Nanobody replacements against an MGMT family protein

The target was an MGMT family protein from Desulfuromonadales.

Target sequence: MAEKKTGLLFQCIYTLVKQIPPGYVCSYGCLAQKVGCTARTVGFALSALPARNDVPWQRIVNSRGMISPRADGGRHQLQRDLLEIEGVCFDGTNRIDLIAHGWNFP

Starting nanobody, numbered sequentially like the target: QVQLVESGGGLVQAGGSLRLSCAASGISVSKNSMAWYRQDPGKQRALVARIFKDGRIRYDDSVKGRFTISRDNAKNTVHLQMNSLKPEDTAVYYCNAVEAKGRASYWGQGTQVTVSS

Predicted complex (target, then binder):
């Protein structure tokens, strides 16, 4: 039961993330509020994605417009690369301008 | 199956030059973002240079004017020309490919560059 509910919740998260267009980002908290879960749960769902996937997880950033640090820096570097490929700009303090790039779900 | 194989590393005196090569198979260097990273012992890998699919290039500030990234689409190879080498450039250098569609990153095994004073 718990595993089945978790799987449905993760799929809901992935579906909503897929609605974010290239060049835009959303915070963990804003996505969590839209889904009806916690920001931590959003983080777990994104970290559970396989290495090759079709969910644009790179478009989820923290509320400061920053990529969340990770222990080894591996996935956070890929996230930055993917966002730069989409045309997202980072300022001198490694922040994304959420006014310019923030996504508001309808 | 994606494979990246680095070559061209070695020992060189300060002020010298090296040319690193990355031969790619299973992925097109012209259709993906290609990069060189370096890794110092006990540290995370750091970007040295990146060439984007559209031809834009980004360098770390510490190598601007000394290093040049390029790609040879016919040979499916990426290069890093390293001039005016300093002892601080000593590291393992890795080739990296980012496939945006699959949100996937691929790495070579690395090649050692050692710059002696």
């Amino acid at each position: 039961m718990a595993e089945k509910k978790t799987g449905l919740l993760f799929q809901c998260i992935y579906t909503l993330v897929k609605q974010i267009p290239p060049g835009y980002v959303c915070s963990y908290g804003c996505l969590a509020q839209k889904v009806g879960c916690t920001a931590r749960t959003v983080g777990f769902a994104l970290s559970a994605l396989p290495a090759r996937n079709d969910v644009p997880w790179q478009r989820i950033v923290n509320s400061r417009g920053m990529i969340s640090p990770r222990a080894d820096g591996g996935r956070h570097q890929l996230q930055r690369d993917l966002l730069e490929i989409e045309g997202v700009c980072f300022d001198g303090t490694n922040r994304i301008d959420l006014i310019a790039h923030g996504w508001n779900f309808p | 199956q994606v494979q990246l194989v680095e070559s061209g590393g070695g020992l060189v005196q300060a002020g010298g030059s090296l040319r690193l090569s990355c031969a790619a198979s299973g992925i097109s260097v012209s259709k993906n973002s290609m990069a060189w990273y370096r890794q110092d012992p006990g540290k995370q890998r750091a970007l040295v240079a990146r060439i984007f699919k559209d031809g834009r290039i980004r360098y770390d500030d510490s190598v601007k004017g000394r290093f040049t990234i390029s790609r040879d689409n016919a040979k499916n190879t990426v290069h890093l020309q390293m001039n005016s080498l300093k002892p601080e450039d000593t590291a393992v250098y890795y080739c990296n490919a980012v496939e945006a569609k699959g949100r996937a990153s691929y790495w070579g095994q690395g090649t050692q560059v050692t710059v002696s004073s």

All structures and binding effects here came from computation rather than measurement.

Trial 1 put asparagine in place of the nanobody's Phe52 and lysine in place of Arg58, both in CDR2, and the design ranked far worse. Phe52 had rested against target Ile85, and Arg58 had formed a salt bridge with target Glu84. The variant could not be placed reliably, so its contacts offered no explanation. The starting design remained the template, the best so far.

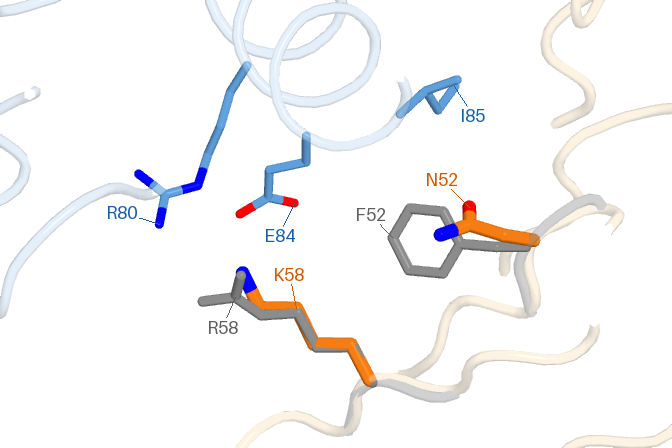
Asn52 and Lys58 overlaid on the template pose near target Arg80, Glu84 and Ile85, with old side chains gray, new ones orange and target residues blue. In every panel, a dashed line is a polar contact in that particular model; only those that persist from model to model count as bonds in the text.

In trial 2, with threonine in place of Gly102 and tyrosine in place of Ala104 in CDR3, the modelled interaction got stronger. The small originals had only grazed the target. Thr102 now lay against target Arg52 and made a backbone-to-backbone hydrogen bond with target Asn53, while Tyr104 covered target Ala51 and Arg52. Fuller coverage of this loop probably outweighed nanobody Ser105 losing contact with target Leu78. This became the template.

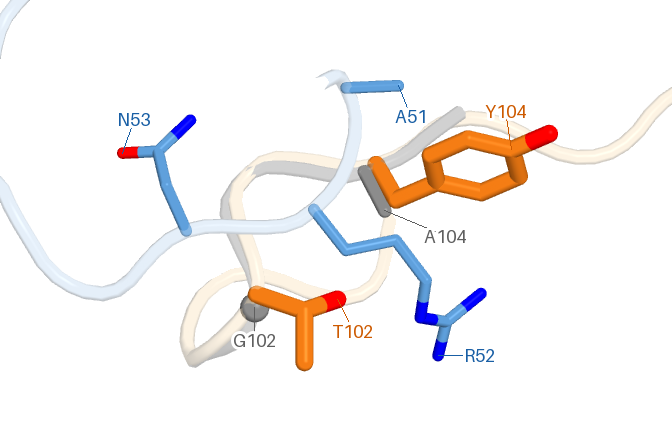
Thr102 and Tyr104 beside target Ala51, Arg52 and Asn53.

Trial 3 used proline in place of Ser33 in CDR1 and serine in place of Val98 in CDR3, which was predicted to destabilize the complex greatly. Pro33 still met target Ile85, but Ser98 traded valine's nonpolar contacts with target Leu82 and Ile85 for a hydrogen bond to target Asp81, plausibly a poor exchange on a greasy patch. Hydrogen bonds from nanobody Tyr37 to target Gln77 and nanobody Arg56 to the Ile85 backbone also disappeared.

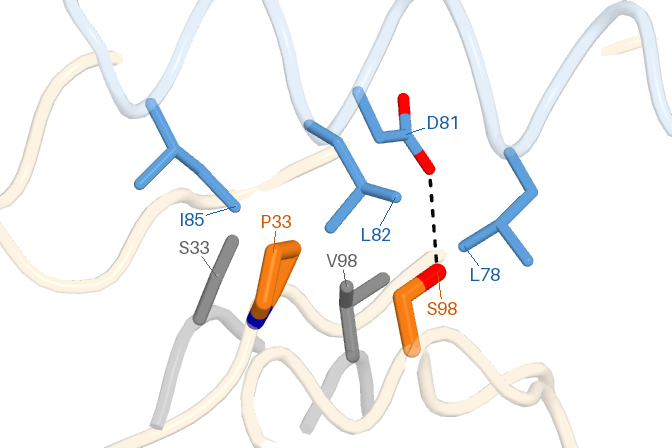
Pro33 and Ser98 near target Asp81, Leu82 and Ile85.

Trial 4 combined lysine in place of Arg58, isoleucine in place of Val98 and histidine in place of Arg103 in CDR3, and was far inferior by the score. Lys58 kept the bridge to target Glu84, and Ile98 reached target Leu78 and Asp81 while leaving Leu82. His103 gained hydrogen bonds to target Asn53 but gave up arginine's contacts with target Trp57 and Gln58. Nanobody Tyr37 lost its bond to target Gln77. These mixed changes did not explain so large a drop.

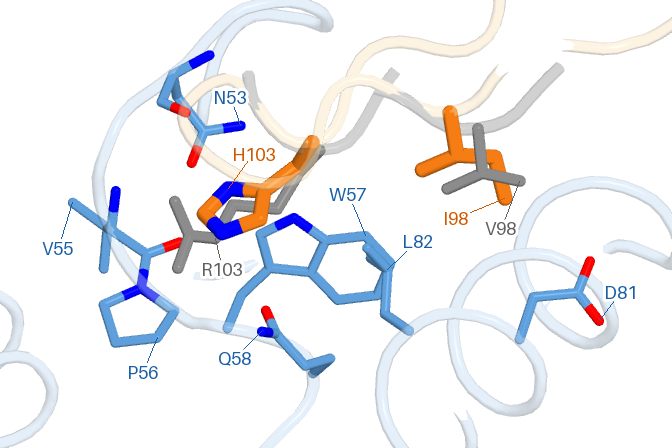
Ile98 and His103 with target Asn53, Val55, Trp57, Asp81 and Leu82.

For trial 5, glycine went in place of both Ser33 and CDR2's Arg56, with isoleucine in place of Val98. The modelled interaction got weaker. Ile98 still reached target Ile85, but neither glycine held a contact. Losing Ser33's touch on Ile85 and Arg56's hydrogen bond to its backbone may have left that residue poorly enclosed.

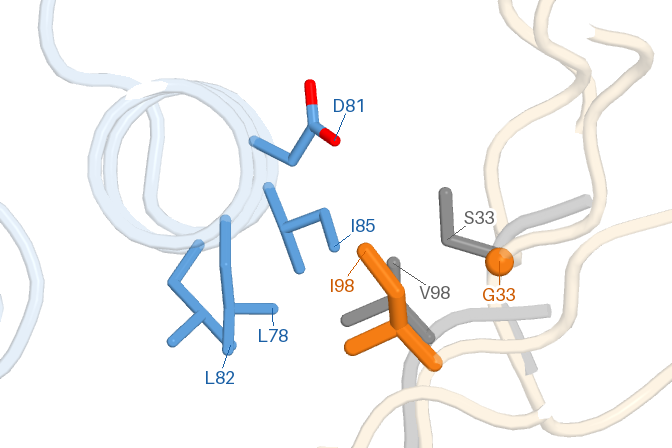
Gly33 and Ile98 near target Leu78, Asp81 and Ile85.

Trial 6 had glutamate in place of Ser33, tyrosine in place of Arg50 in CDR2, methionine in place of Arg56 and arginine in place of Tyr106 in CDR3. It ranked far worse, with no dependable pose. In the template, Arg50 had paired with target Asp81 and Tyr106 had hydrogen-bonded to target Arg52. Removing positive charge and adding an acid near the target's acidic helix may have hurt.

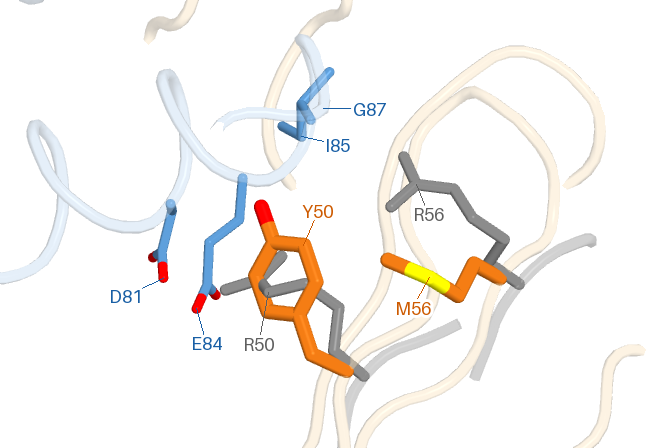
Tyr50 and Met56 overlaid on the template pose by target Asp81, Glu84 and Ile85.

Trial 7, with glutamine in place of Phe52, lysine in place of Arg58 and histidine in place of Arg103, was predicted to destabilize the complex severely. The old residues had engaged target Glu84, Ile85 and the stretch from Val55 to Gln58. The new arrangement was too uncertain to show which replacement mattered.

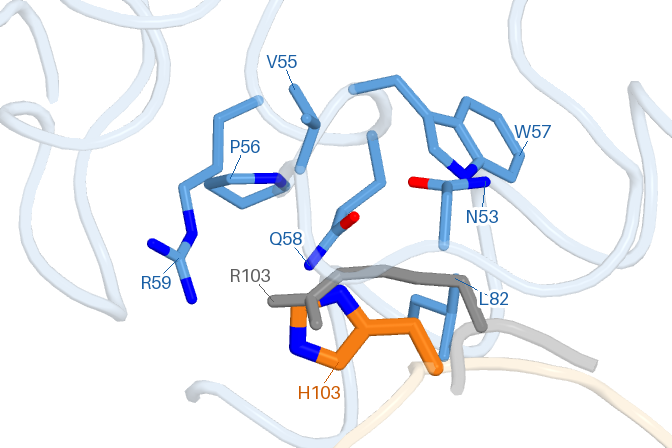
His103 near target Val55, Pro56, Trp57 and Gln58.

Trial 8 brought tyrosine in place of Phe52, lysine in place of Glu99 in CDR3, histidine in place of Arg103 and phenylalanine in place of Tyr106. The modelled interaction got much weaker, and no trustworthy pose emerged. Phenylalanine lacked the hydroxyl for Tyr106's bond to target Arg52. Glu99 had no stable contact in this template, but lysine there might have repelled the same arginine.

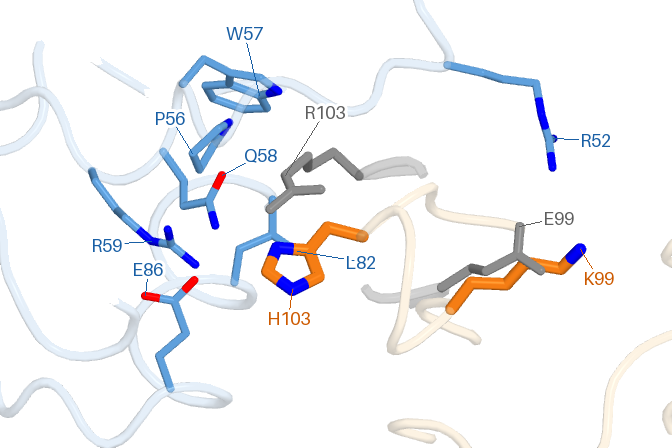
Lys99 and His103 overlaid on the template pose near target Arg52, Trp57 and Gln58.

With aspartate in place of both Arg58 and Arg103 and glutamine in place of Tyr104, trial 9 ranked far worse. The nanobody bound differently in the model: Asp58 and Gln104 had no lasting contacts, and Asp103 only brushed target Gln77. An acid could not reproduce the bridge to target Glu84, and the hold on the target's Ala51 to Gln58 stretch was lost too.

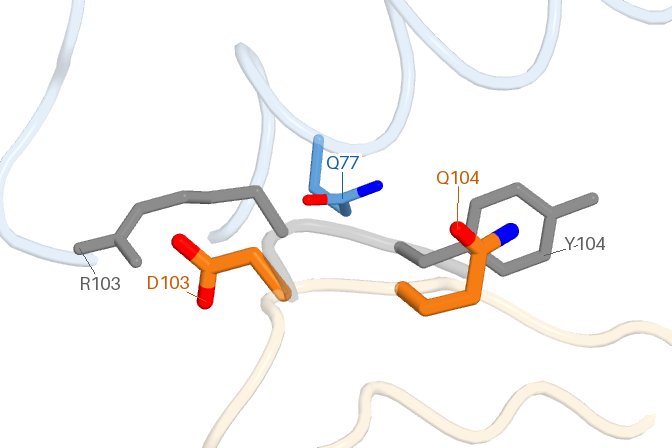
Asp103 and Gln104 with target Gln77, the old binder overlaid on the new pose.

Trial 10 placed glutamine in place of Arg103 and tryptophan in place of Tyr106, and was inferior by the score. Gln103 still touched target Trp57 and Leu82 but lacked arginine's hydrogen bonds to the Val55 backbone and Gln58. Trp106 no longer bonded to target Arg52, and nanobody Arg56 released the target Ile85 backbone. Bulk apparently did not make up for those polar links.

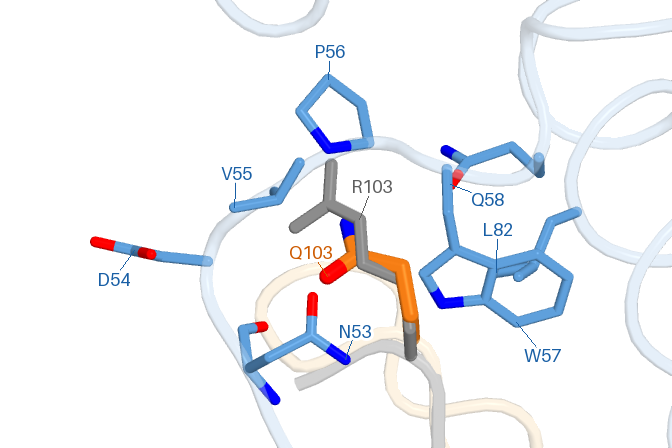
Gln103 beside target Val55, Trp57, Gln58 and Leu82.

Trial 11 tested histidine in place of Arg56, asparagine in place of Arg103, glutamate in place of Tyr104 and valine in place of Ser105. It was far inferior by the score, and its placement was uncertain. Ser105 had contributed little contact, so the likelier costs were shortening both arginines and removing the ring from target Ala51 and Arg52.

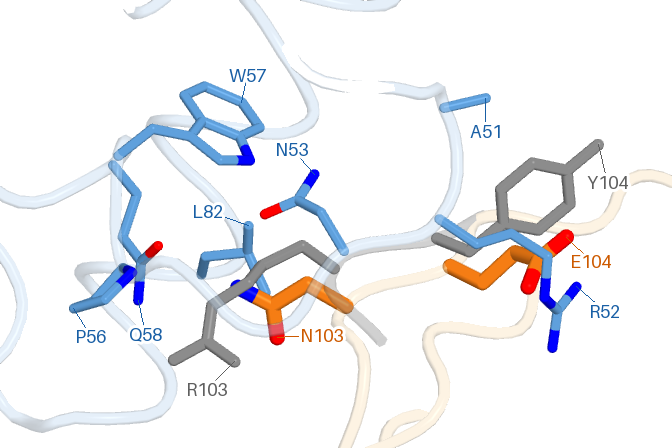
Asn103 and Glu104 overlaid on the template pose near target Ala51, Arg52 and Trp57.

In trial 12, valine in place of Arg103, tryptophan in place of Tyr104 and threonine in place of Ser105 made the modelled interaction much weaker. No convincing pose was found. Valine's side chain could not supply arginine's hydrogen bonds to target Val55 and Gln58, though the larger ring at 104 might also have fitted poorly.

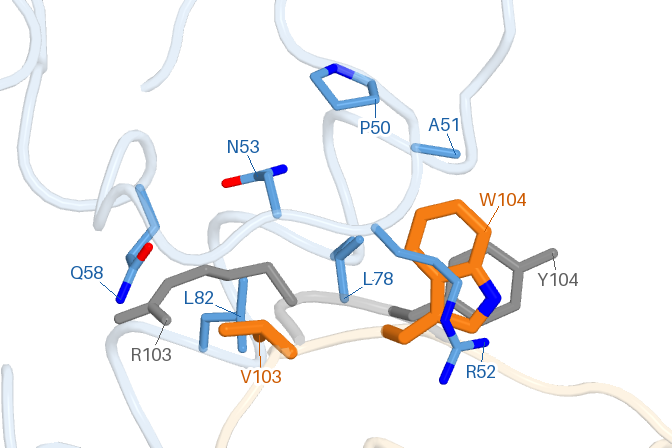
Val103 and Trp104 overlaid on the template pose near target Ala51, Arg52 and Gln58.

Trial 13 had asparagine in place of Tyr104 and arginine in place of Tyr106, and ranked far worse. Both positions let go of target Arg52, which was a natural partner for tyrosine's ring and hydroxyl but not for another positive charge. Nanobody Thr102 lost its backbone bond to target Asn53, although nanobody Arg103 picked one up, and nanobody Tyr37 lost its bond to target Gln77.

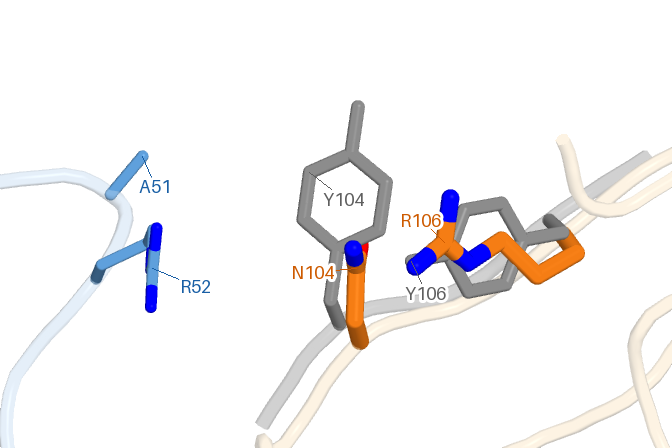
Asn104 and Arg106 with target Ala51 and Arg52.

Trial 14, with aspartate in place of Arg50 and arginine in place of Thr102, was predicted to destabilize the complex strongly. The pose shifted, leaving Asp50 without a partner and moving Arg102 to target Tyr24 and Trp103. Each replacement had put a like charge opposite an old partner, target Asp81 or Arg52, which could explain the move.

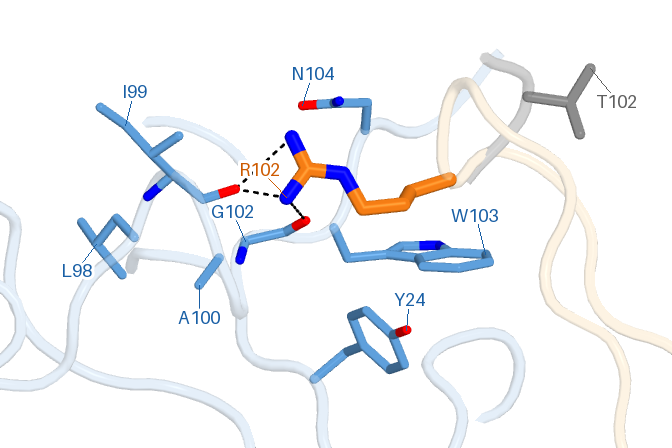
Arg102 near target Tyr24, Trp103 and Asn104, the old binder overlaid on the new pose.

Trial 15 combined asparagine in place of Phe52, lysine in place of Arg58, tyrosine in place of Thr102 and histidine in place of Arg103. It ranked better and became the template. Asn52 hardly reached target Ile85, but nanobody Arg50 now did, and also bridged to target Glu84. Lys58 kept its Glu84 bridge, while Tyr102 preserved the contacts with target Arg52 and Asn53. His103 hydrogen-bonded to the target backbone at Asn53 and Val55, without arginine's closeness to positively charged target Arg59. Asn52, Lys58 and His103 had all appeared in losing variants, so their value seemed to depend on context.

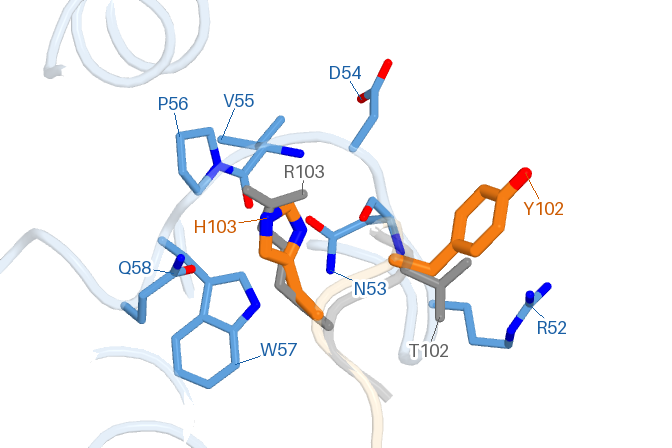
Tyr102 and His103 along target Arg52 through Gln58.

With aspartate in place of Asn96 in CDR3 and arginine in place of Tyr104, trial 16 was far inferior by the score. Asn96 had only skimmed target Asp81, and Asp96 now set a negative charge beside it. Arg104 left target Ala51 and lay against target Arg52, another likely repulsion. Nanobody Arg50 also slipped off target Ile85.

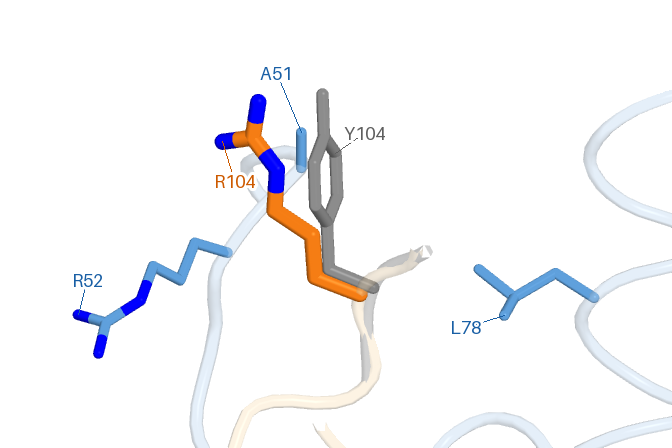
Arg104 near target Ala51, Arg52 and Leu78.

Trial 17 used serine in place of both Arg50 and Tyr102, valine in place of Ala100 in CDR3 and leucine in place of Tyr106. The modelled interaction got much weaker, with no reliable pose. Serine could not maintain Arg50's salt bridges to target Asp81 and Glu84, a plausible cause, though Tyr102's ring against target Arg52 was removed as well.

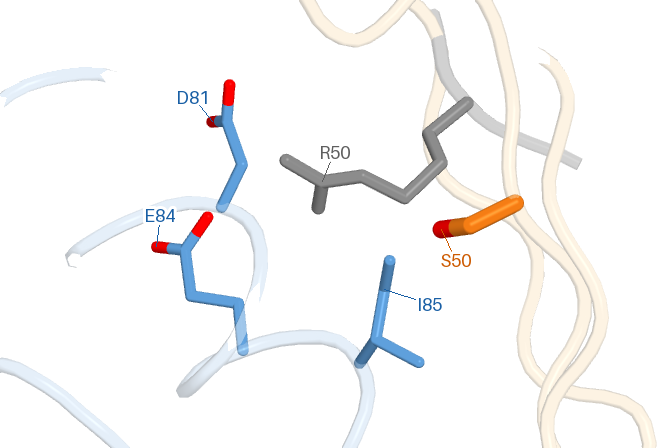
Ser50 with target Asp81, Glu84 and Ile85.

Trial 18 put alanine in place of Ser33, isoleucine in place of Val98 and valine in place of Ala100, and was predicted to stabilize the complex. Ala33 kept contact with target Ile85, Ile98 lay against target Asp81 and Ile85 instead of Leu82 and Ile85, and Val100 reached Ile85 where alanine had merely grazed Leu82. Nanobody Lys58 also settled against target Glu84. A fuller hydrophobic enclosure of Ile85 probably helped, and the design became the template.

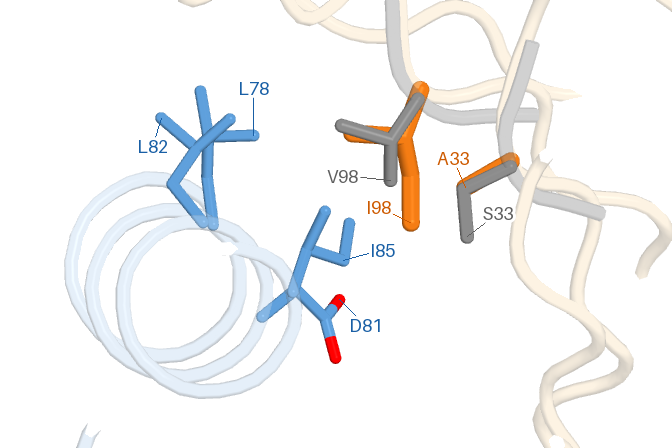
Ala33 and Ile98 around target Asp81, Leu82 and Ile85.

Trial 19, with glycine in place of Val100, phenylalanine in place of Tyr102 and serine in place of Tyr104, ranked worse. Phe102 preserved tyrosine's contacts, but Gly100 lost target Ile85 and Ser104 lost target Ala51. Nanobody His103 exchanged its bonds to the target's Asn53 and Val55 backbone for ones to Trp57 and Gln58. The smaller side chains probably left both patches less well filled.

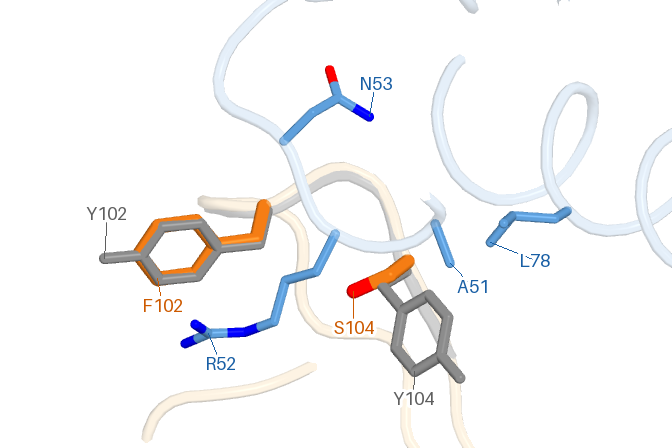
Phe102 and Ser104 beside target Ala51, Arg52 and Asn53.

The best design overall came from trial 18. It ranked far better than the start and had a confidently predicted interface.

Final sequence: QVQLVESGGGLVQAGGSLRLSCAASGISVSKNAMAWYRQDPGKQRALVARINKDGRIKYDDSVKGRFTISRDNAKNTVHLQMNSLKPEDTAVYYCNAIEVKYHYSYWGQGTQVTVSS

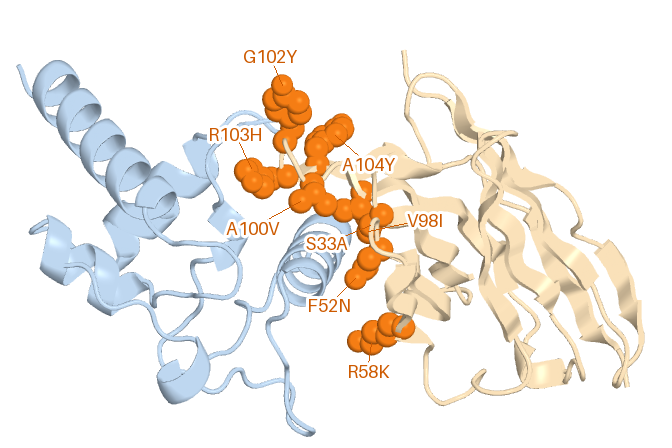
The final complex, with the target pale blue, the nanobody pale orange and side chains differing from the start as orange spheres.

On the target's helix, the predictions favored positive side chains at nanobody positions 50 and 58 facing Asp81 and Glu84, supported by framework Tyr37 against Gln77 and Asp81. Target Ile85 was best surrounded by nonpolar nanobody residues, Ala33, Ile98 and Val100, with nanobody Arg56 bonding to its backbone.

Along the target's loop, they favored tyrosines at nanobody positions 102, 104 and 106 around target Arg52, with nanobody Glu99 supplying the opposite charge. Position 103 suited a hydrogen-bond donor able to reach the target Val55 backbone, either arginine or, in the final combination, histidine.

They disfavored acids near target Asp81 and Glu84, positive charges near target Arg52, and trimming the side chains around target Ala51 and Ile85. Because replacements always came in groups, these preferences were inferred from combinations, and none was established for a single residue.